# Antibody Fv variants against a single-stranded DNA-binding protein

The target is single-stranded DNA-binding protein from Burkholderiales: MIDALISGRLYGVAKRGTGKTGNTYTTAKVKVASGSGETLLCSVIAFDEKAQAALLALDDGDSVALSGSLTPKVYEDKNGATRPSLDLVAHAILTAYHVKHKRQAMTGGGDGN

The starting Fv, with heavy (HC) and light (LC) chains each numbered sequentially: VH: QVQLQESGPGLVKPSETLSLTCTVSGFSVSDYEVHWVRQAPGKGLEWLGVILWDEDTYYNTPFTSRLTISVDTSKNQFSLKLSSVTAADTAVYYCARNDDLPLDHWGQGTLVTVSS VL: EIVLTQSPDFQSVTPKEKVTITCRASQSVYPSLHWYQQKPDQSPKLLIKHADQLESGIPSRFSGSGSGTDFTLTINSLEAEDAATYYCQQGFSLIWTFGQGTKLEIK

A model of the two together, with the target as the first chain:
């Protein structure tokens, strides 16, 4: 198990699903800039209610930081370059927050797409 | 009504480029992902790739060097080009829309035969 | 990449029987497993999304269950029109995959 913190921008909007037992989950995609400047796609699922609510409050392009269980995968792009793709089970949604001061990095509002 | 319709030549010669168009209506091309899927005669479904609403593309590994998916938003059209085709590329080609991780709307499919 | 293996490949069935089709993933896809029905000469049609959510307009005799790696599609009282090929599909990871398909025919 790899526990990781990632940050990036929400691609699209997060979507809630409801399982047969009534338990909910939320899926999202996050675009993450690598150290080389290339963008990676991270597929996110959250089961924790607070994490779900935080994701659902975001709009396309909003900044987000997430912690969770990471599964890295390998993707070969059109030019033959190998890039990672990321699968994440999000345990917590973090905003940009300094240790001594709280800063809300999320921008509110949905666009209904 | 959400609709997707594939079109293109039904016969392509080996080593040439297969070129298909998916014309869509009933949704904004900038709000959804469109995927391409193919099915060789008598075989199962094979995912080819996706174009995201920001026009980033991701392709299934066997196709990365030969496949190009694109969009023309002014024409509400998605395009697929597959270069250097062989008989193994004979299939029905589908375009399909992704709303919530499943493919909820599919085109009717178009058969492309690769033959000399 | 995630491999989906369906069982059985083929089943000859009698109307009104209960039919069960399984899909096993090579790694967890969580609830992001979907089922499609394809009749001869037709496009695939979404039946079940997210393991167990029935798509709008699909008869209630269809149901899905499972999570993680093991998933099941059930037809509780088969009708003649349900003769088709059924595919599972995972869409959680970047590269999507389909199962090999399960063909149901009427005896």

All structures and outcomes here are computational predictions, untested by experiment.

1. If HC Trp53Thr, in CDR-H2, were the only change to the starting design, would binding stay the same? Prediction: No, it is expected to increase. Threonine keeps the hydrogen bonds to target Tyr11 while giving up tryptophan's packing against Tyr11, Gly12 and Asp60. A small polar side chain may fit here more comfortably than a bulky ring. This variant becomes the working design.

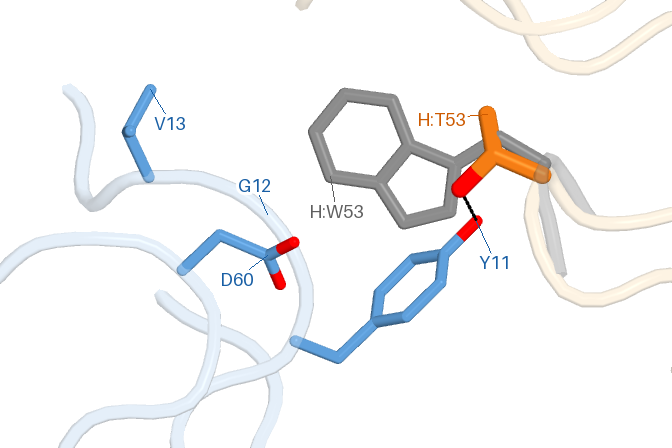
HC Trp53Thr, with the old side chain gray, the new one orange, and target Tyr11, Gly12 and Asp60 blue. The close-ups each come from a single predicted structure, whose polar contacts are dashed; a bond that most other predictions lack is treated as absent in the text.

2. Would LC Pro31Lys, in CDR-L1, be preferred over the working design? Prediction: No, the working design is modelled to bind far better. Proline rests against target Tyr25 and Ile45, whereas lysine keeps only Tyr25. A flexible, charged residue probably suits this hydrophobic surface poorly.

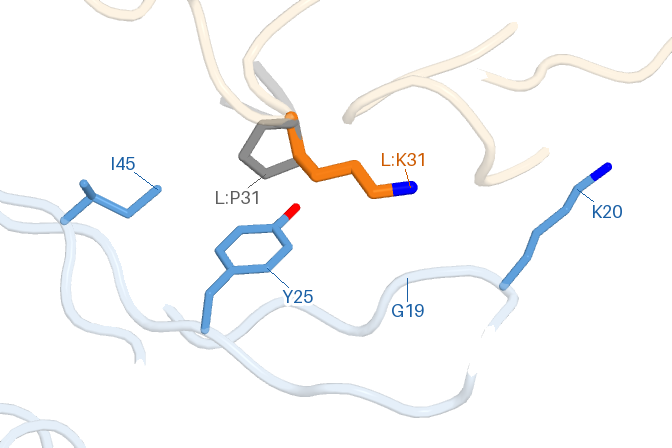
LC Pro31Lys with target Tyr25 and Ile45.

3. Should HC Asn98Glu, in CDR-H3, go into affinity maturation? Prediction: Yes; it boosts computed binding. Asparagine has no lasting contact with the target, but the longer, negatively charged glutamate forms a salt bridge with target Lys29, which likely explains the gain. The mutation joins the working design.

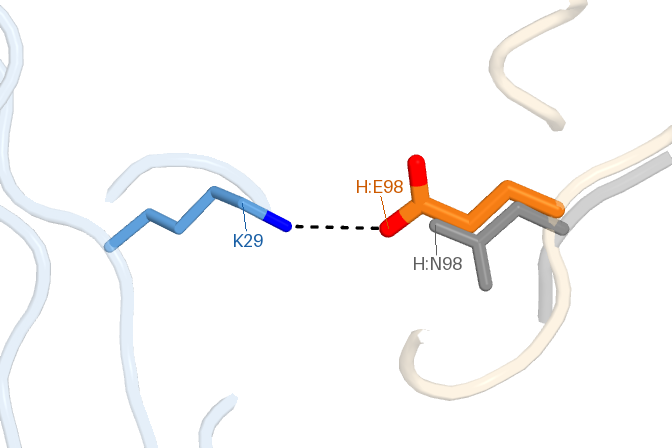
HC Asn98Glu with target Lys29.

4. Does LC Tyr30Phe, in CDR-L1, give a stronger binder, a weaker binder or no change? Prediction: A weaker binder is expected. Tyrosine covers target Ile45, Phe47 and Val89. Phenylalanine keeps Phe47 but trades the others for target Tyr25, suggesting that the hydroxyl helps position the ring.

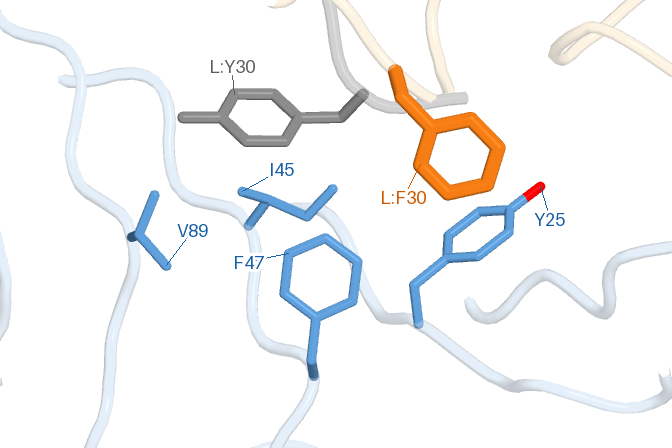
LC Tyr30Phe with target Tyr25, Ile45, Phe47 and Val89.

5. What does LC Tyr30Gly do to binding? Prediction: Modelled binding is greatly reduced. With no side chain, glycine gives up the contacts with target Ile45, Phe47 and Val89. Neighbouring LC Pro31 picks up Phe47, but apparently cannot replace the aromatic ring.

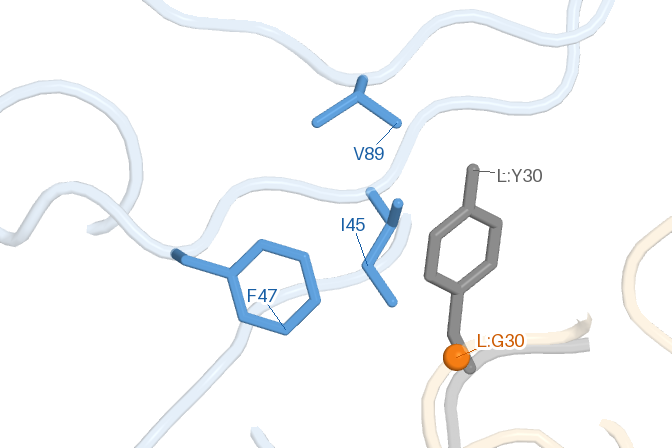
LC Tyr30Gly with target Ile45, Phe47 and Val89.

6. Is LC Tyr30Lys good or bad for binding? Prediction: Bad; computed binding falls. Lysine still touches target Phe47 but loses Ile45 and Val89. Its slender aliphatic stem seems only a partial substitute for a broad ring.

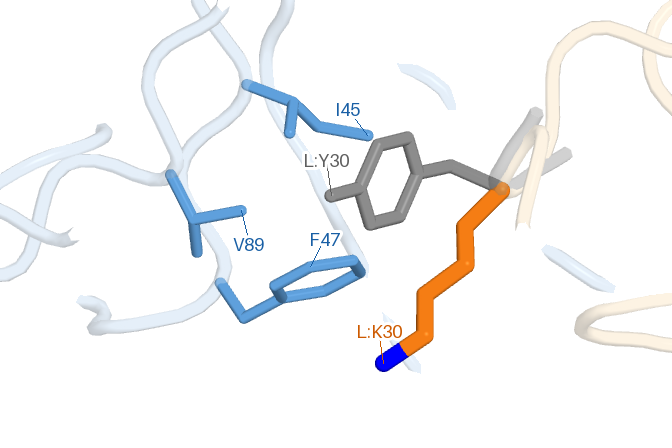
LC Tyr30Lys with target Ile45, Phe47 and Val89.

7. If HC Tyr58Pro, in CDR-H2, were the only difference from the working design, would binding hold steady? Prediction: No, it is expected to drop sharply. Tyrosine lies against target Leu41 and Tyr75, and proline holds neither. The backbone hydrogen bond from HC Tyr59 to target Tyr75 also disappears, as do bonds from framework HC Leu67 and HC Thr68 to target Lys78. Removing the ring may loosen this whole edge.

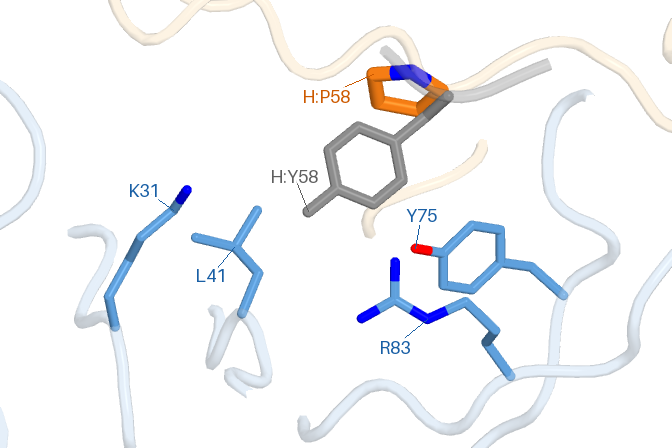
HC Tyr58Pro with target Lys31, Leu41, Tyr75 and Arg83.

8. Would HC Tyr58Val be preferred over the working design? Prediction: No, its modelled binding is far weaker. Valine retains target Tyr75 but misses Leu41, and the same neighbouring hydrogen bonds vanish. Since valine suits an extended backbone, the missing tyrosine side chain is a likelier shared cause than proline's rigidity.

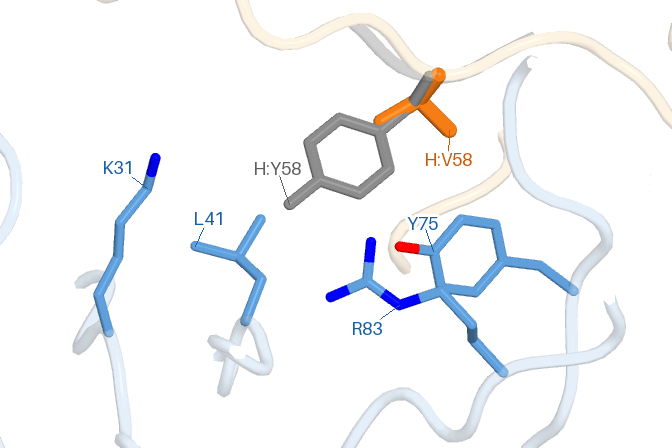
HC Tyr58Val with target Lys31, Leu41, Tyr75 and Arg83.

9. Does HC Asp100Lys, in CDR-H3, belong in an affinity-maturation round? Prediction: No; it undermines computed binding. Both side chains touch target Lys15, so lost contact does not explain the result. Replacing a negative charge with a positive one beside that lysine plausibly does.

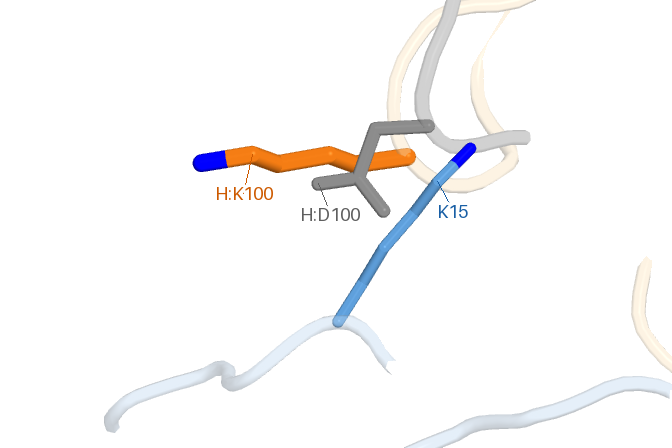
HC Asp100Lys with target Lys15.

10. Which bin fits LC Ser93Pro, in CDR-L3: stronger, weaker or unchanged? Prediction: A much weaker binder is expected. Serine hydrogen-bonds to target Lys73 and Asp87. The variant cannot be placed reliably on the target, so its contacts are unknown. Proline lacks both a hydroxyl and a backbone NH, and may also distort the loop.

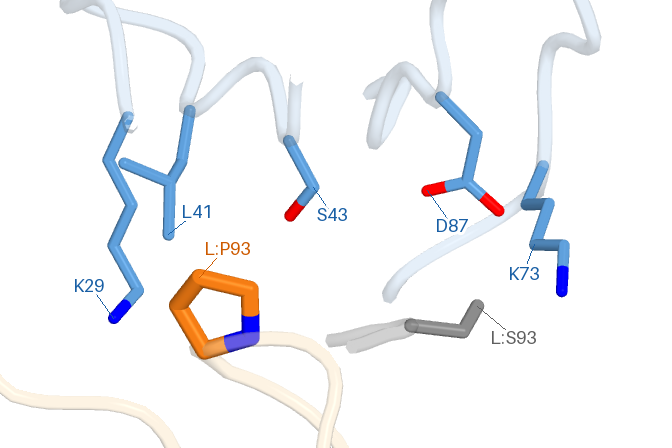
LC Ser93Pro laid onto the working design's pose, with target Lys73 and Asp87.

11. What is the binding consequence of HC Thr53Glu? Prediction: Modelled binding is reduced. Glutamate touches target Tyr11 and keeps the backbone hydrogen bond to it, but threonine's side-chain bond is lost. The new carboxylate also sits near target Asp60, where like charges probably repel.

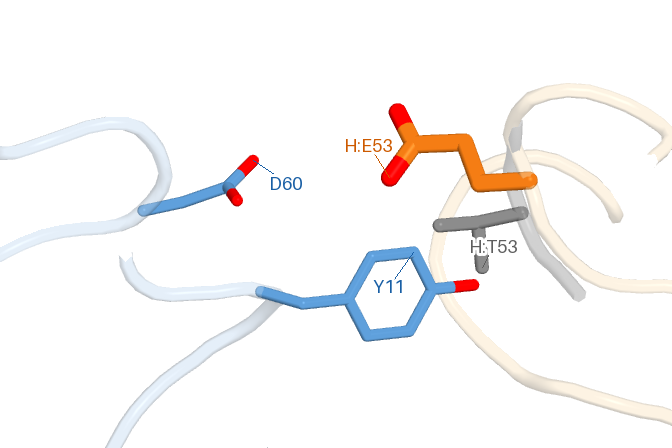
HC Thr53Glu with target Tyr11 and Asp60.

12. Good or bad for binding: LC Leu94Asn, in CDR-L3? Prediction: Very bad for computed binding. Leucine leans on target Ser85, while asparagine hydrogen-bonds to it and touches Leu41. That exchange does not explain so large a drop. Losses elsewhere, including HC Tyr59's bond to target Tyr75 and LC Tyr30's contact with target Ile45, hint at a wider shift.

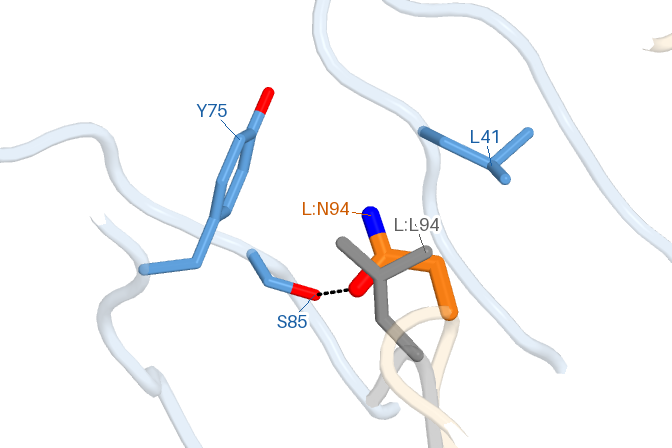
LC Leu94Asn with target Leu41, Tyr75 and Ser85.

13. With LC Ser32Leu, in CDR-L1, as the only change, would binding remain the same? Prediction: No, it is expected to rise greatly. Serine only grazes target Thr27, whereas leucine settles against Thr27 and Ile45, probably filling a gap with nonpolar surface. LC Pro31 lets go of Ile45, while LC His50 gains packing and a hydrogen bond with target Tyr25. The mutation joins the working design.

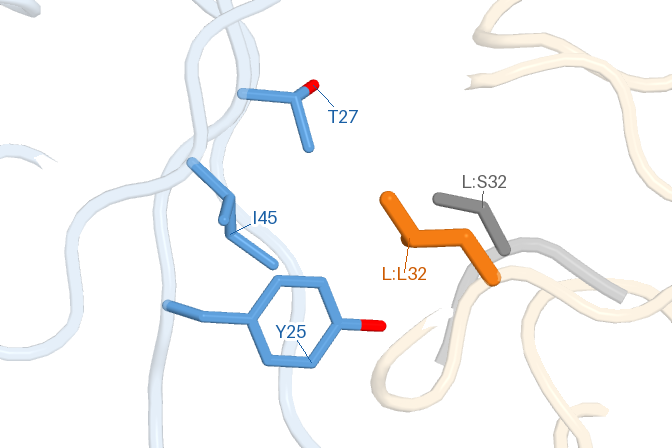
LC Ser32Leu with target Tyr25, Thr27 and Ile45.

14. Would LC Phe92Ile, in CDR-L3, be preferred over this updated working design? Prediction: No, the working design is modelled to bind better. Phenylalanine spans target Ser43, Val44, Ile45 and Asp87 and makes a backbone hydrogen bond to Ser43. Isoleucine loses that bond and merely brushes Ser43 and Asp87. A flat ring seems to fit these strands better than a shorter, branched side chain.

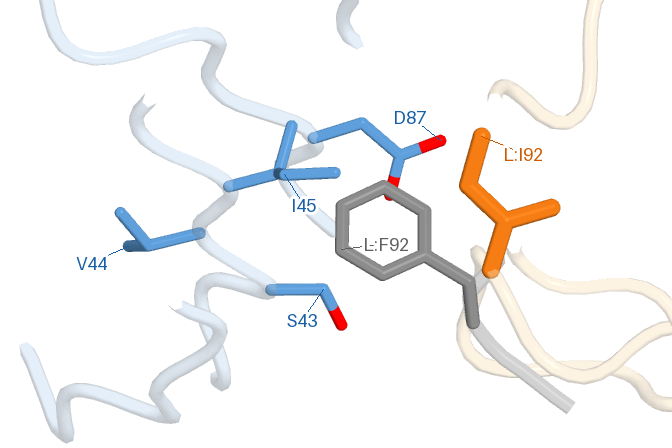
LC Phe92Ile with target Ser43, Val44, Ile45 and Asp87.

15. Should HC Tyr58Ile go into affinity maturation? Prediction: No; it lowers computed binding. Isoleucine scarcely reaches target Leu41 and loses Tyr75, and HC Tyr59 again loses its backbone bond to Tyr75. Hydrophobicity alone apparently cannot replace tyrosine's reach and shape.

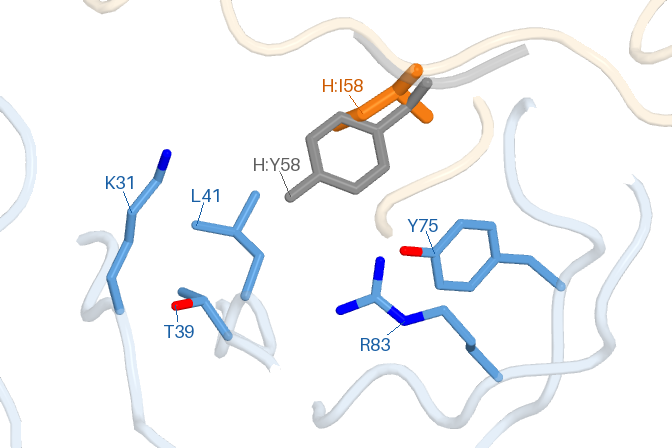
HC Tyr58Ile with target Thr39, Leu41 and Tyr75.

The best design of the series carries HC Trp53Thr, HC Asn98Glu and LC Ser32Leu. Its interface is modelled with confidence, and it is predicted to bind far better than the starting Fv.

Its sequence: VH: QVQLQESGPGLVKPSETLSLTCTVSGFSVSDYEVHWVRQAPGKGLEWLGVILTDEDTYYNTPFTSRLTISVDTSKNQFSLKLSSVTAADTAVYYCAREDDLPLDHWGQGTLVTVSS VL: EIVLTQSPDFQSVTPKEKVTITCRASQSVYPLLHWYQQKPDQSPKLLIKHADQLESGIPSRFSGSGSGTDFTLTINSLEAEDAATYYCQQGFSLIWTFGQGTKLEIK

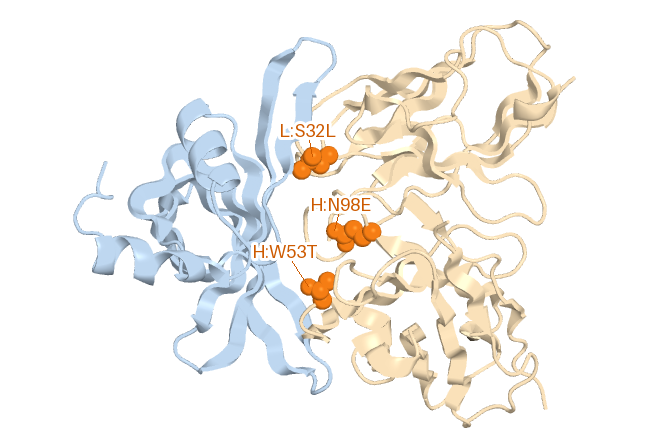
The final complex, target pale blue and binder pale orange, with HC Thr53, HC Glu98 and LC Leu32 as orange spheres.

The predictions favor a binder that covers the target's strands with aromatic and aliphatic side chains: LC Tyr30 over Ile45, Phe47 and Val89, LC Leu32 against Thr27 and Ile45, LC Phe92 along Ser43 to Ile45, and HC Tyr58 against Leu41 and Tyr75. LC Pro31 and LC Leu94 are also worth keeping, though each is compared with only one replacement.

Around this packing, they favor acids facing target lysines, with HC Glu98 at Lys29 and HC Asp100 beside Lys15. Salt bridges from HC Asp54 and HC Asp56 to target Lys31, and from HC Asp99 to target Lys15, fit that pattern, although no variant tests them. Small hydroxyl-bearing residues suit the hydrogen-bonding sites, with HC Thr53 at target Tyr11 and LC Ser93 at target Lys73 and Asp87. The predictions argue against trimming the three aromatics, placing like charges near target Lys15 or Asp60, and putting proline at HC 58 or LC 93.